Q: The target is a putative pterin-4-alpha-carbinolamine dehydratase from Catellatospora.

Target sequence: MGAVWKRGRRRDYISDALSQLTGWVHEGDCLKRTLPLDDTEHAMLTEHISVAADTFGVRPHIRRLDGRTQIQLCAGDNGALTSAEIGMAARVEAAYQSLNP

Starting minibinder: SNEEAIEDFFLALAMATLTARRELKNNKEKFREAERVISKAEKKKARVVKKHKNDEDFEDLIDKLIIDLTKEIKKVIRKLKQ

The two are predicted to dock like this:
């Protein structure tokens, strides 16, 4: 066992990641992000999210409202956000940065 | 367990991505370099899962990918500063 990362530290890493997701609102068991995107940017982000969703095994809920795109990542029935949701949110932010540096 | 190692990998990906976003936001070329490092780590993880999921050293293989990812991201950031 030569790993630097230990499973007992997972909660600390999750807390650190959440603190860096400053544009995300944590409401109940969901993370929500609203982005001001035009139709082209919305389509590009949605496509990127679809590809990333396969990687993390989660499916975000995406809505288009009045020039805004809302992305919602909710914990499953067990009630806790997991590393998969956190990873997905981080990927959304990277994709957004690539669209709008 | 193997599942816990995979969860740790996803978290390491998240941390690498957020670090790159924070540190490289003003350097598109270096940010794209970091994204390539992250993508390569994802491909390596997929191969380990496919070929080694029943091996007793699976967790160690995943942990090595985490360590390598972290080191590579730090290298991208350090080159920018120098």
């Amino acid at each position: 066992m030569g790993a630097v990362w230990k499973r007992g530290r997972r909660r600390d890493y999750i807390s650190d990641a959440l603190s860096q997701l400053t544009g995300w609102v944590h409401e109940g068991d969901c993370l929500k992000r609203t982005l001001p995107l035009d139709d082209t940017e919305h389509a590009m982000l949605t496509e990127h999210i679809s590809v990333a969703a396969d990687t993390f095994g989660v499916r975000p809920h995406i809505r288009r409202l009045d020039g805004r795109t809302q992305i919602q990542l909710c914990a499953g029935d067990n009630g806790a956000l997991t590393s998969a949701e956190i990873g997905m949110a981080a990927r959304v932010e990277a994709a957004y940065q690539s669209l709008n540096p | 367990s193997n599942e816990e190692a995979i969860e740790d990998f996803f978290l390491a990906l998240a941390m690498a991505t957020l670090t790159a976003r924070r540190e490289l936001k003003n350097n598109k070329e270096k940010f794209r370099e970091a994204e390539r490092v992250i993508s390569k780590a994802e491909k390596k993880k997929a191969r380990v899962v496919k070929k080694h999921k029943n091996d007793e050293d699976f967790e160690d293989l995943i942990d090595k990918l985490i360590i390598d990812l972290t080191k590579e991201i730090k290298k991208v950031i350090r080159k920018l500063k120098q």

A: Every structure and outcome here comes from computation, not from measurement.

Q: The first trial is Arg21Tyr/Ile67Met. Binder Arg21 lies against the target's Glu93 and Gln97, forming a salt bridge with Glu93, while Ile67 has no lasting target contact. What happens?

A: The pair is expected to hurt. Tyr21 keeps Gln97 but loses Glu93, and Met67 stays out of the interface. Losing Glu93 may be the cost, though the two replacements cannot be separated.

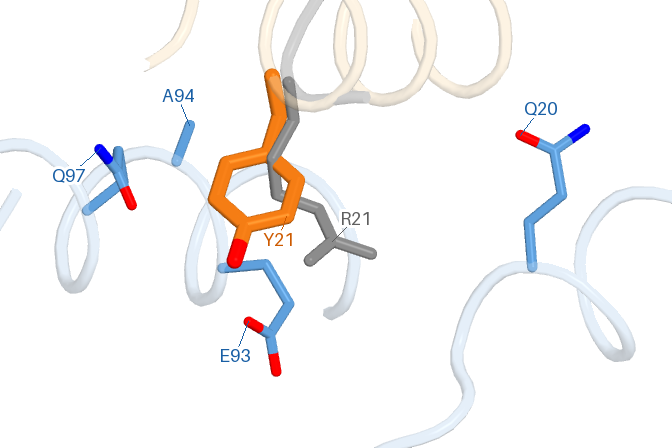
Arg21Tyr near target Gln20, Glu93, Ala94 and Gln97, with the old side chain gray, the new one orange and target residues blue. Each close-up shows one of several predicted models, with close polar atoms joined by dashes; the text goes by what most predictions agree on, which may be fewer bonds.

Q: What about Leu11Arg/Lys25Tyr? Leu11, in the binder's first helix, nestles among target Trp5, Arg10, Tyr13 and Ile14. Lys25, in a loop, grazes target Gln97.

A: This design is predicted to bind worse. Arg11 keeps only Ile14, Tyr25 makes no stable contact, and the binder shifts, losing its links to target Ser83 and the salt bridge to target Arg10. A positive charge probably suits this largely nonpolar patch poorly.

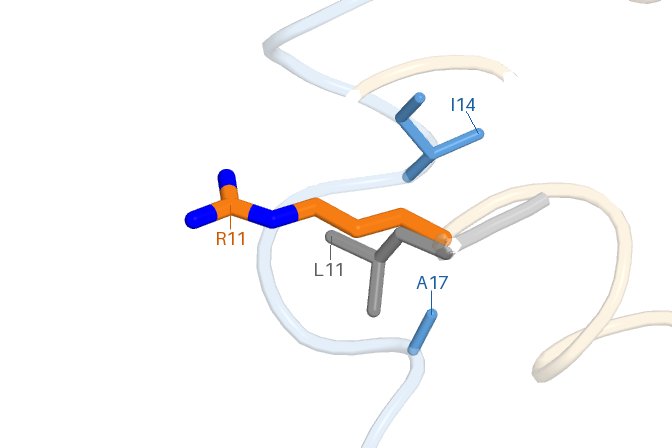
Leu11Arg with target Ile14 and Ala17, the old binder overlaid on the new pose.

Q: Next is Ala5Leu/Ala12Glu, both in the first helix. Ala5 brushes target Arg7, and Ala12 rests on target Trp5.

A: The calculation strongly disfavors it. No reliable binding arrangement emerges, so there are no new contacts to interpret. A larger, charged residue beside the tryptophan could be at fault, but so could Leu5.

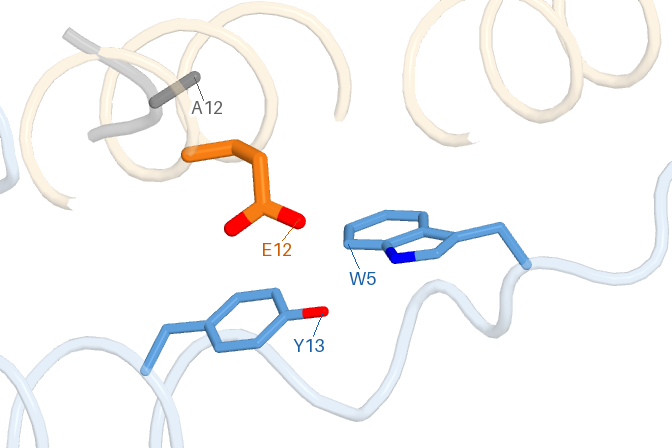
Ala12Glu with target Trp5 and Tyr13.

Q: How does Arg21Pro/Ile66Val fare? Arg21 has its contacts with Glu93 and Gln97, and Ile66, in the binder's third helix, touches target Trp5.

A: It is predicted to bind worse. Pro21 only skims Gln97, Val66 loses Trp5, and binder Phe31 comes away from target Ala94 and Gln97. Proline lacks the backbone NH that a helix needs, so it may distort this region, while valine may be too short to reach the target.

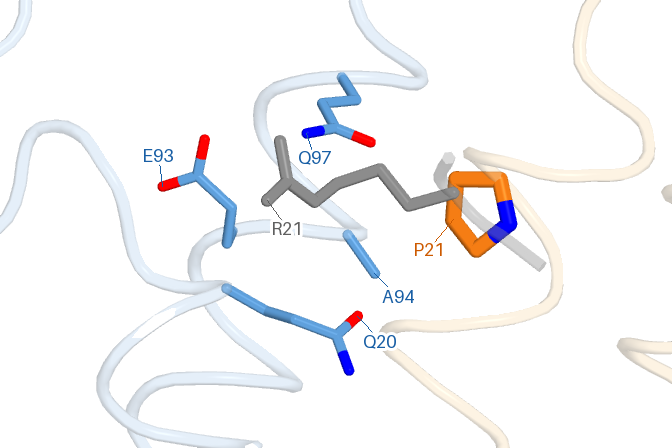
Arg21Pro with target Gln20, Glu93, Ala94 and Gln97.

Q: And Leu13Ala/Arg21Val? Binder Leu13 leans on target Phe56, and Arg21 still pairs with Glu93.

A: This pair is expected to help, and it becomes the parent. Ala13 gives up Phe56, while Val21 sits against Glu93. Binder Leu18 now reaches Glu93 too, and Asp60 gains a salt bridge with target Arg7, although contacts with target Ser83 and Ala84 are lost. Smaller side chains may let the helix settle differently. Neither replacement can take the credit alone, but the Glu93 salt bridge appears dispensable.

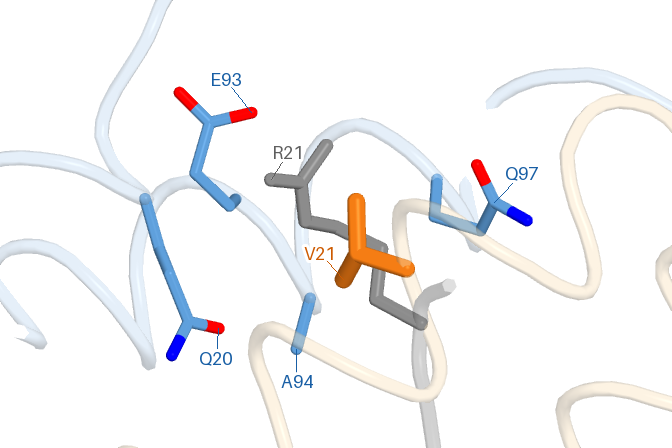
Arg21Val with target Gln20, Glu93, Ala94 and Gln97.

Q: What does Met15Leu do? In this parent, Met15 of the first helix touches only target Asp16.

A: The calculation favors it, so it is carried forward. Leu15 contacts target Tyr13, Asp16, Ala17 and Gln20. Binder Glu7 gains a hydrogen bond to the backbone of target Ser83, Asp8 meets Tyr13, and Leu18 meets Gln20, while salt bridges to target Arg7 disappear. Compact, branched leucine seems to fit this helical surface better than flexible methionine.

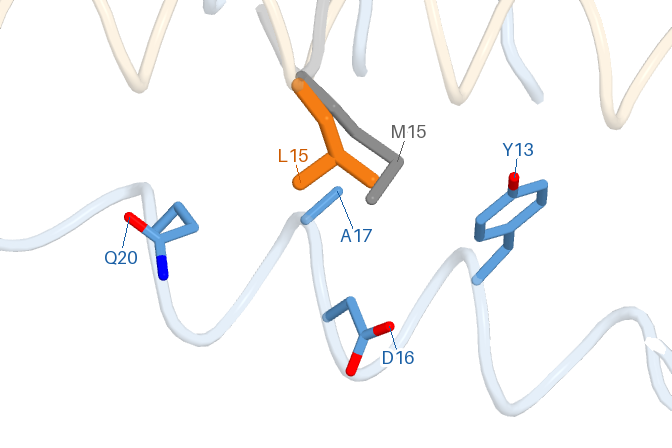
Met15Leu with target Tyr13, Asp16, Ala17 and Gln20.

Q: Now Asn26Lys, at a binder loop position in faint contact with target Gln97.

A: That is expected to hurt. Lys26 holds no target contact. Farther away, binder Leu11 and Ala12 pick up target Trp5, but Glu7 loses its hydrogen bonds to Ser83, and Asp8 leaves Tyr13. Asparagine may suit the loop's shape, though the local contacts do not explain the result.

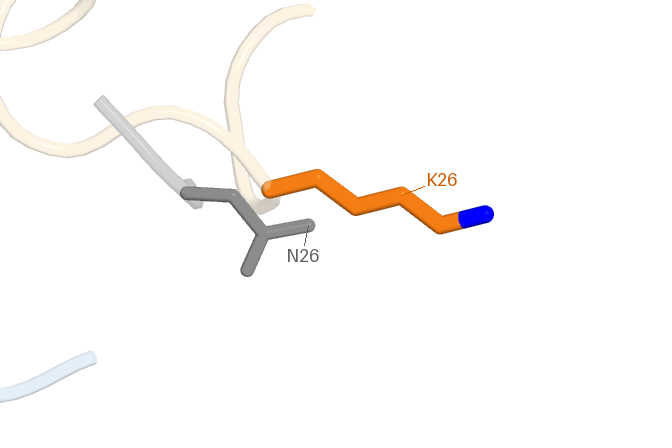
Asn26Lys, with no target residue near enough to be drawn.

Q: What of Thr17Val/Ile66Leu? Binder Thr17 sits on target Ala90, and Ile66 on target Trp5.

A: The calculation disfavors this pair. Val17 still contacts Ala90, whereas Leu66 loses Trp5 and only brushes Tyr13. As with valine earlier, position 66 may pack less well without isoleucine, but both trials include a second replacement.

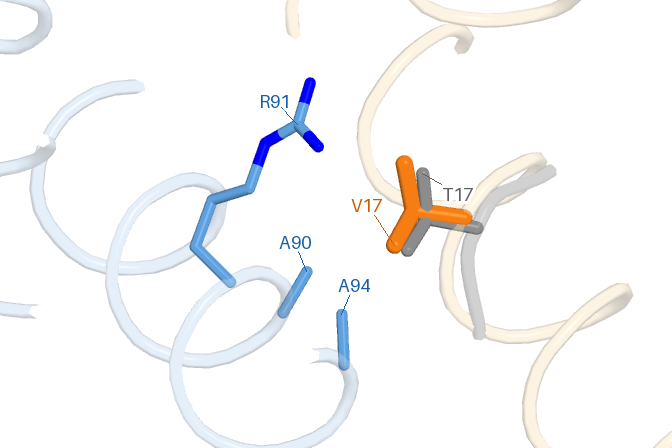
Thr17Val with target Ala90, Arg91 and Ala94.

Q: Leu15Phe comes next, where the binder's leucine meets target Tyr13, Asp16, Ala17 and Gln20.

A: It is predicted to bind far worse. Phe15 touches the same residues, but binder Glu7 loses its Ser83 hydrogen bonds and Asp8 loses Tyr13. New contacts with target Trp5 and Arg7 do not compensate. The ring is probably too bulky for the space that leucine fills, and displaces the start of the helix.

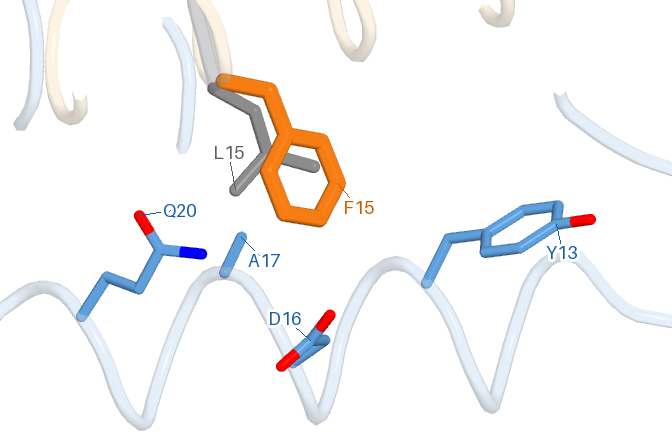
Leu15Phe with target Tyr13, Asp16, Ala17 and Gln20.

Q: And Glu7Ser? Binder Glu7 forms a salt bridge with target Arg10 and hydrogen bonds with target Ser83, including its backbone.

A: The prediction is essentially unchanged, and the parent stays. Ser7 loses the salt bridge but still hydrogen-bonds to Ser83. Binder Phe10 gains target Thr55 and Phe56, while binder Asp8, Leu11 and Leu15 each give up some packing. This suggests that a polar link to Ser83 matters more here than charge.

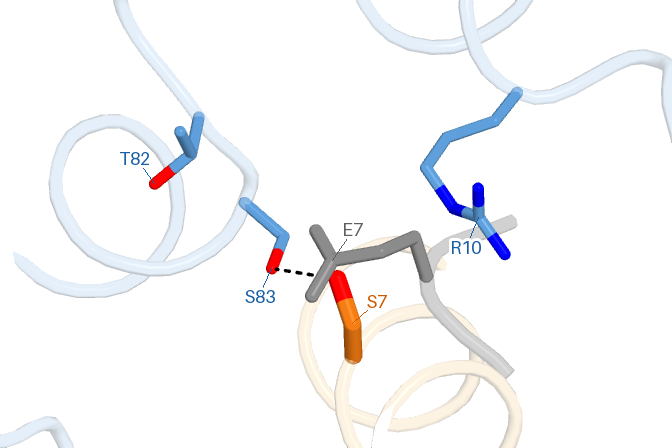
Glu7Ser with target Arg10, Thr82 and Ser83.

Q: How about Glu7Leu/Leu18Ala? Glu7 has those same polar contacts, and binder Leu18 fits among target Gln20, Leu21, Ala90 and Glu93.

A: This is expected to hurt greatly, and the complex can no longer be modelled with confidence. Leucine's side chain cannot hydrogen-bond to Ser83, and alanine would leave much of Leu18's space empty. Either loss, or both, could be responsible.

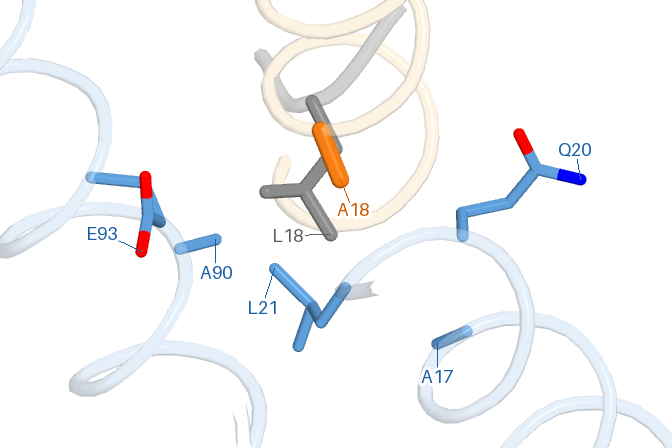
Leu18Ala with target Ala17, Gln20, Leu21, Ala90 and Glu93.

Q: What happens with Ala12Ile? In the current parent, binder Ala12 lies against target Tyr13.

A: The design is predicted to bind worse. Ile12 touches both Trp5 and Tyr13, and contacts appear elsewhere, but binder Asp8 leaves Tyr13, Leu11 leaves Ser83, and Leu15 leaves Gln20. The extra bulk likely nudges the helix out of its preferred position, so added contacts need not mean a better fit.

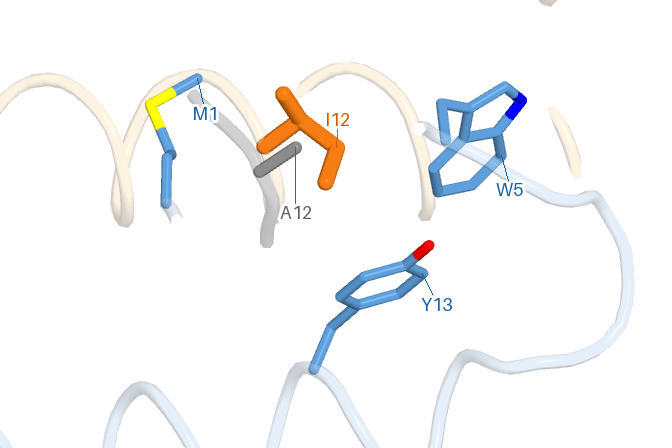
Ala12Ile with target Met1, Trp5 and Tyr13.

Q: Next, Asp8Tyr/Leu24His. Binder Asp8 touches target Trp5 and Tyr13. Leu24, at the end of the first helix, has a backbone hydrogen bond to target Gln97.

A: These are heavily disfavored by the calculation. Tyr8 spreads across target Val4, Trp5, Arg9, Arg10 and Tyr13, hydrogen-bonding to the Arg10 backbone. His24 both touches and hydrogen-bonds to Gln97. Yet the Glu7 bonds to Ser83 vanish, as does the Leu15 contact with Gln20. One or both rings may gain their contacts by shifting the helix.

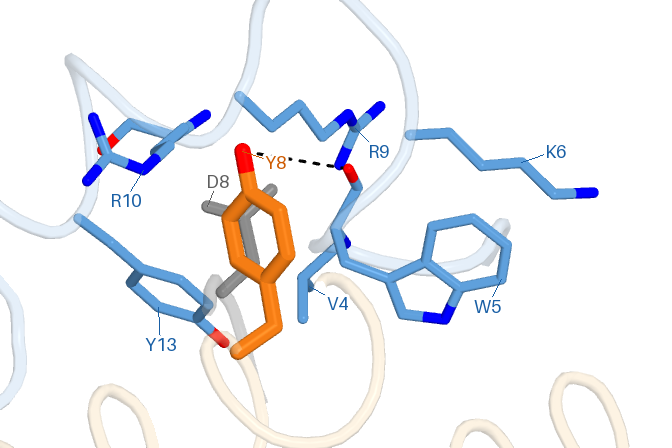
Asp8Tyr with target Val4, Trp5, Lys6, Arg9, Arg10 and Tyr13.

Q: And Glu7Val/Lys28Arg? Glu7 links target Arg10 and Ser83. Lys28, in the binder's second helix, rests on target Ser98 and hydrogen-bonds to its backbone.

A: Together they are expected to hurt. Val7 keeps only nonpolar contact with target Arg10, Arg28 moves to target Pro101, and binder Leu15 loses Gln20. Hydrogen bonds disappear at both ends of the interface, which plausibly explains the drop without singling out either replacement.

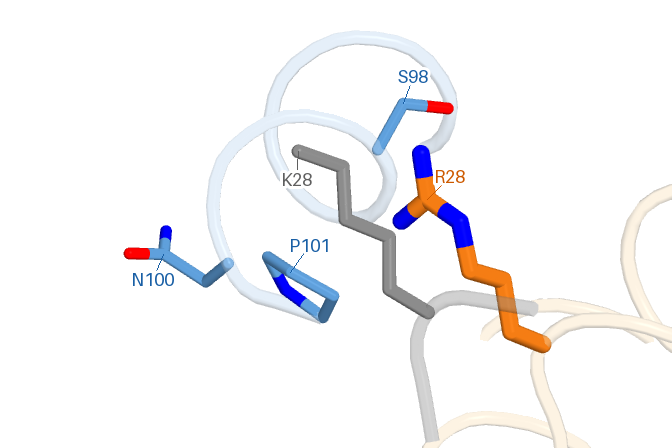
Lys28Arg with target Ser98, Asn100 and Pro101.

Q: What about Ala12Lys, again replacing the binder alanine beside target Tyr13?

A: Predicted binding is much worse. Lys12 finds no stable partner, and although binder Glu7 gains packing on Ser83, Leu15 loses Gln20 and Lys28 loses packing on Ser98. Considering the isoleucine and glutamate variants too, this position probably needs a small residue. A positive charge near the target's arginine-rich stretch may add to the penalty.

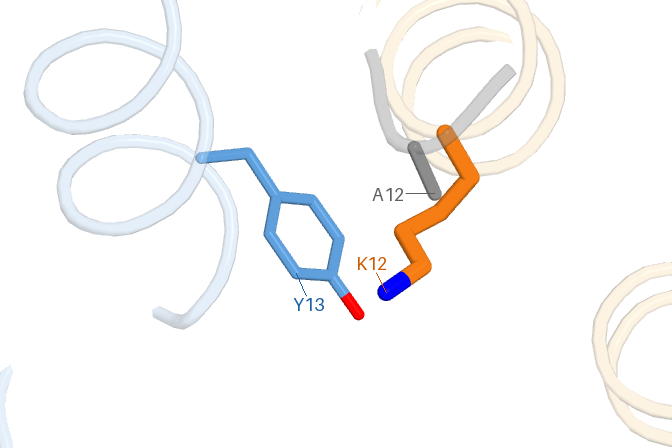
Ala12Lys with target Tyr13.

Q: How does Phe10Arg/Lys81Leu fare? Binder Phe10 now only grazes target Ser83, and Lys81, near the end of the third helix, has no lasting target contact.

A: This design is predicted to bind better and becomes the parent. The binder's new Arg10 lies against Ser83, while Leu81 stays clear of the target. A long polar side chain may suit this edge better than a poorly engaged ring, but the contacts change little, and Leu81 could contribute through the binder's own fold.

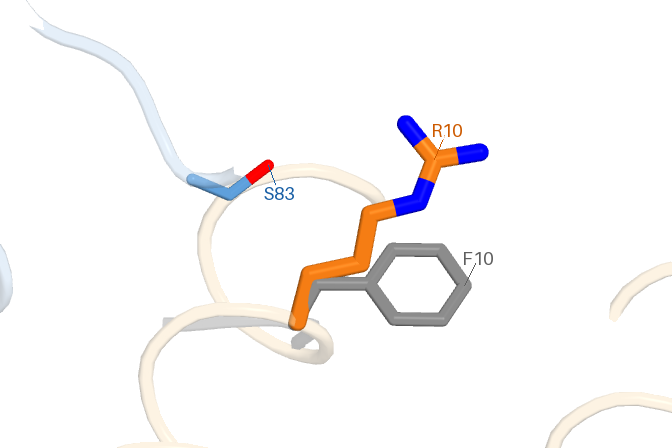
Binder Phe10Arg with target Ser83.

Q: Which design is best overall?

A: That one, carrying Phe10Arg/Leu13Ala/Met15Leu/Arg21Val/Lys81Leu. It is predicted to bind far better than the starting design, with a confidently modelled interface.

Final sequence: SNEEAIEDFRLAAALATLTAVRELKNNKEKFREAERVISKAEKKKARVVKKHKNDEDFEDLIDKLIIDLTKEIKKVIRKLLQ

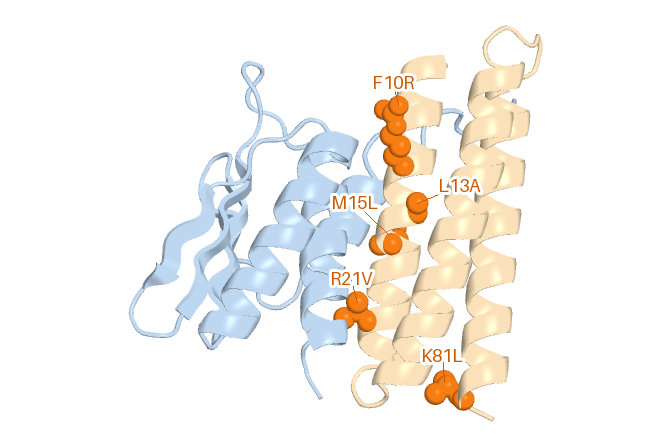
The final complex, with the target pale blue, the binder pale orange and side chains that differ from the start as orange spheres.

Q: What does this target want from a binder?

A: The predictions favor a helix with a row of medium-sized nonpolar side chains. Binder Leu11 covers target Tyr13, Ile14, Ser83 and Ile86; Leu15 covers Asp16, Ala17 and Gln20; and Leu18 covers Gln20, Leu21, Ala90 and Glu93. The evidence is clearest at position 15, where leucine outperforms both methionine and phenylalanine. Binder Thr17 and Val21 extend the row over target Ala90 and Glu93, while Phe31 and Ile66 add packing from the other helices.

Polar contacts frame this core. The calculation favors a side chain at binder position 7 that can hydrogen-bond to target Ser83, with glutamate and serine about equal. The best design also keeps hydrogen bonds from binder Arg22 to target Gln20, from the backbone at 24 and 25 to Gln97, and from Lys28 to Ser98.

The predictions argue against enlarging binder Ala12, placing an aromatic ring at 15, or putting lysine at 26. Less certainly, because they come paired with other replacements, they disfavor arginine at 11, tyrosine at 8, alanine at 18, proline or tyrosine at 21, and nonpolar residues at 7. Extra contacts are not expected to pay when they come at the expense of the helix's fit against target Ser83 and Gln20.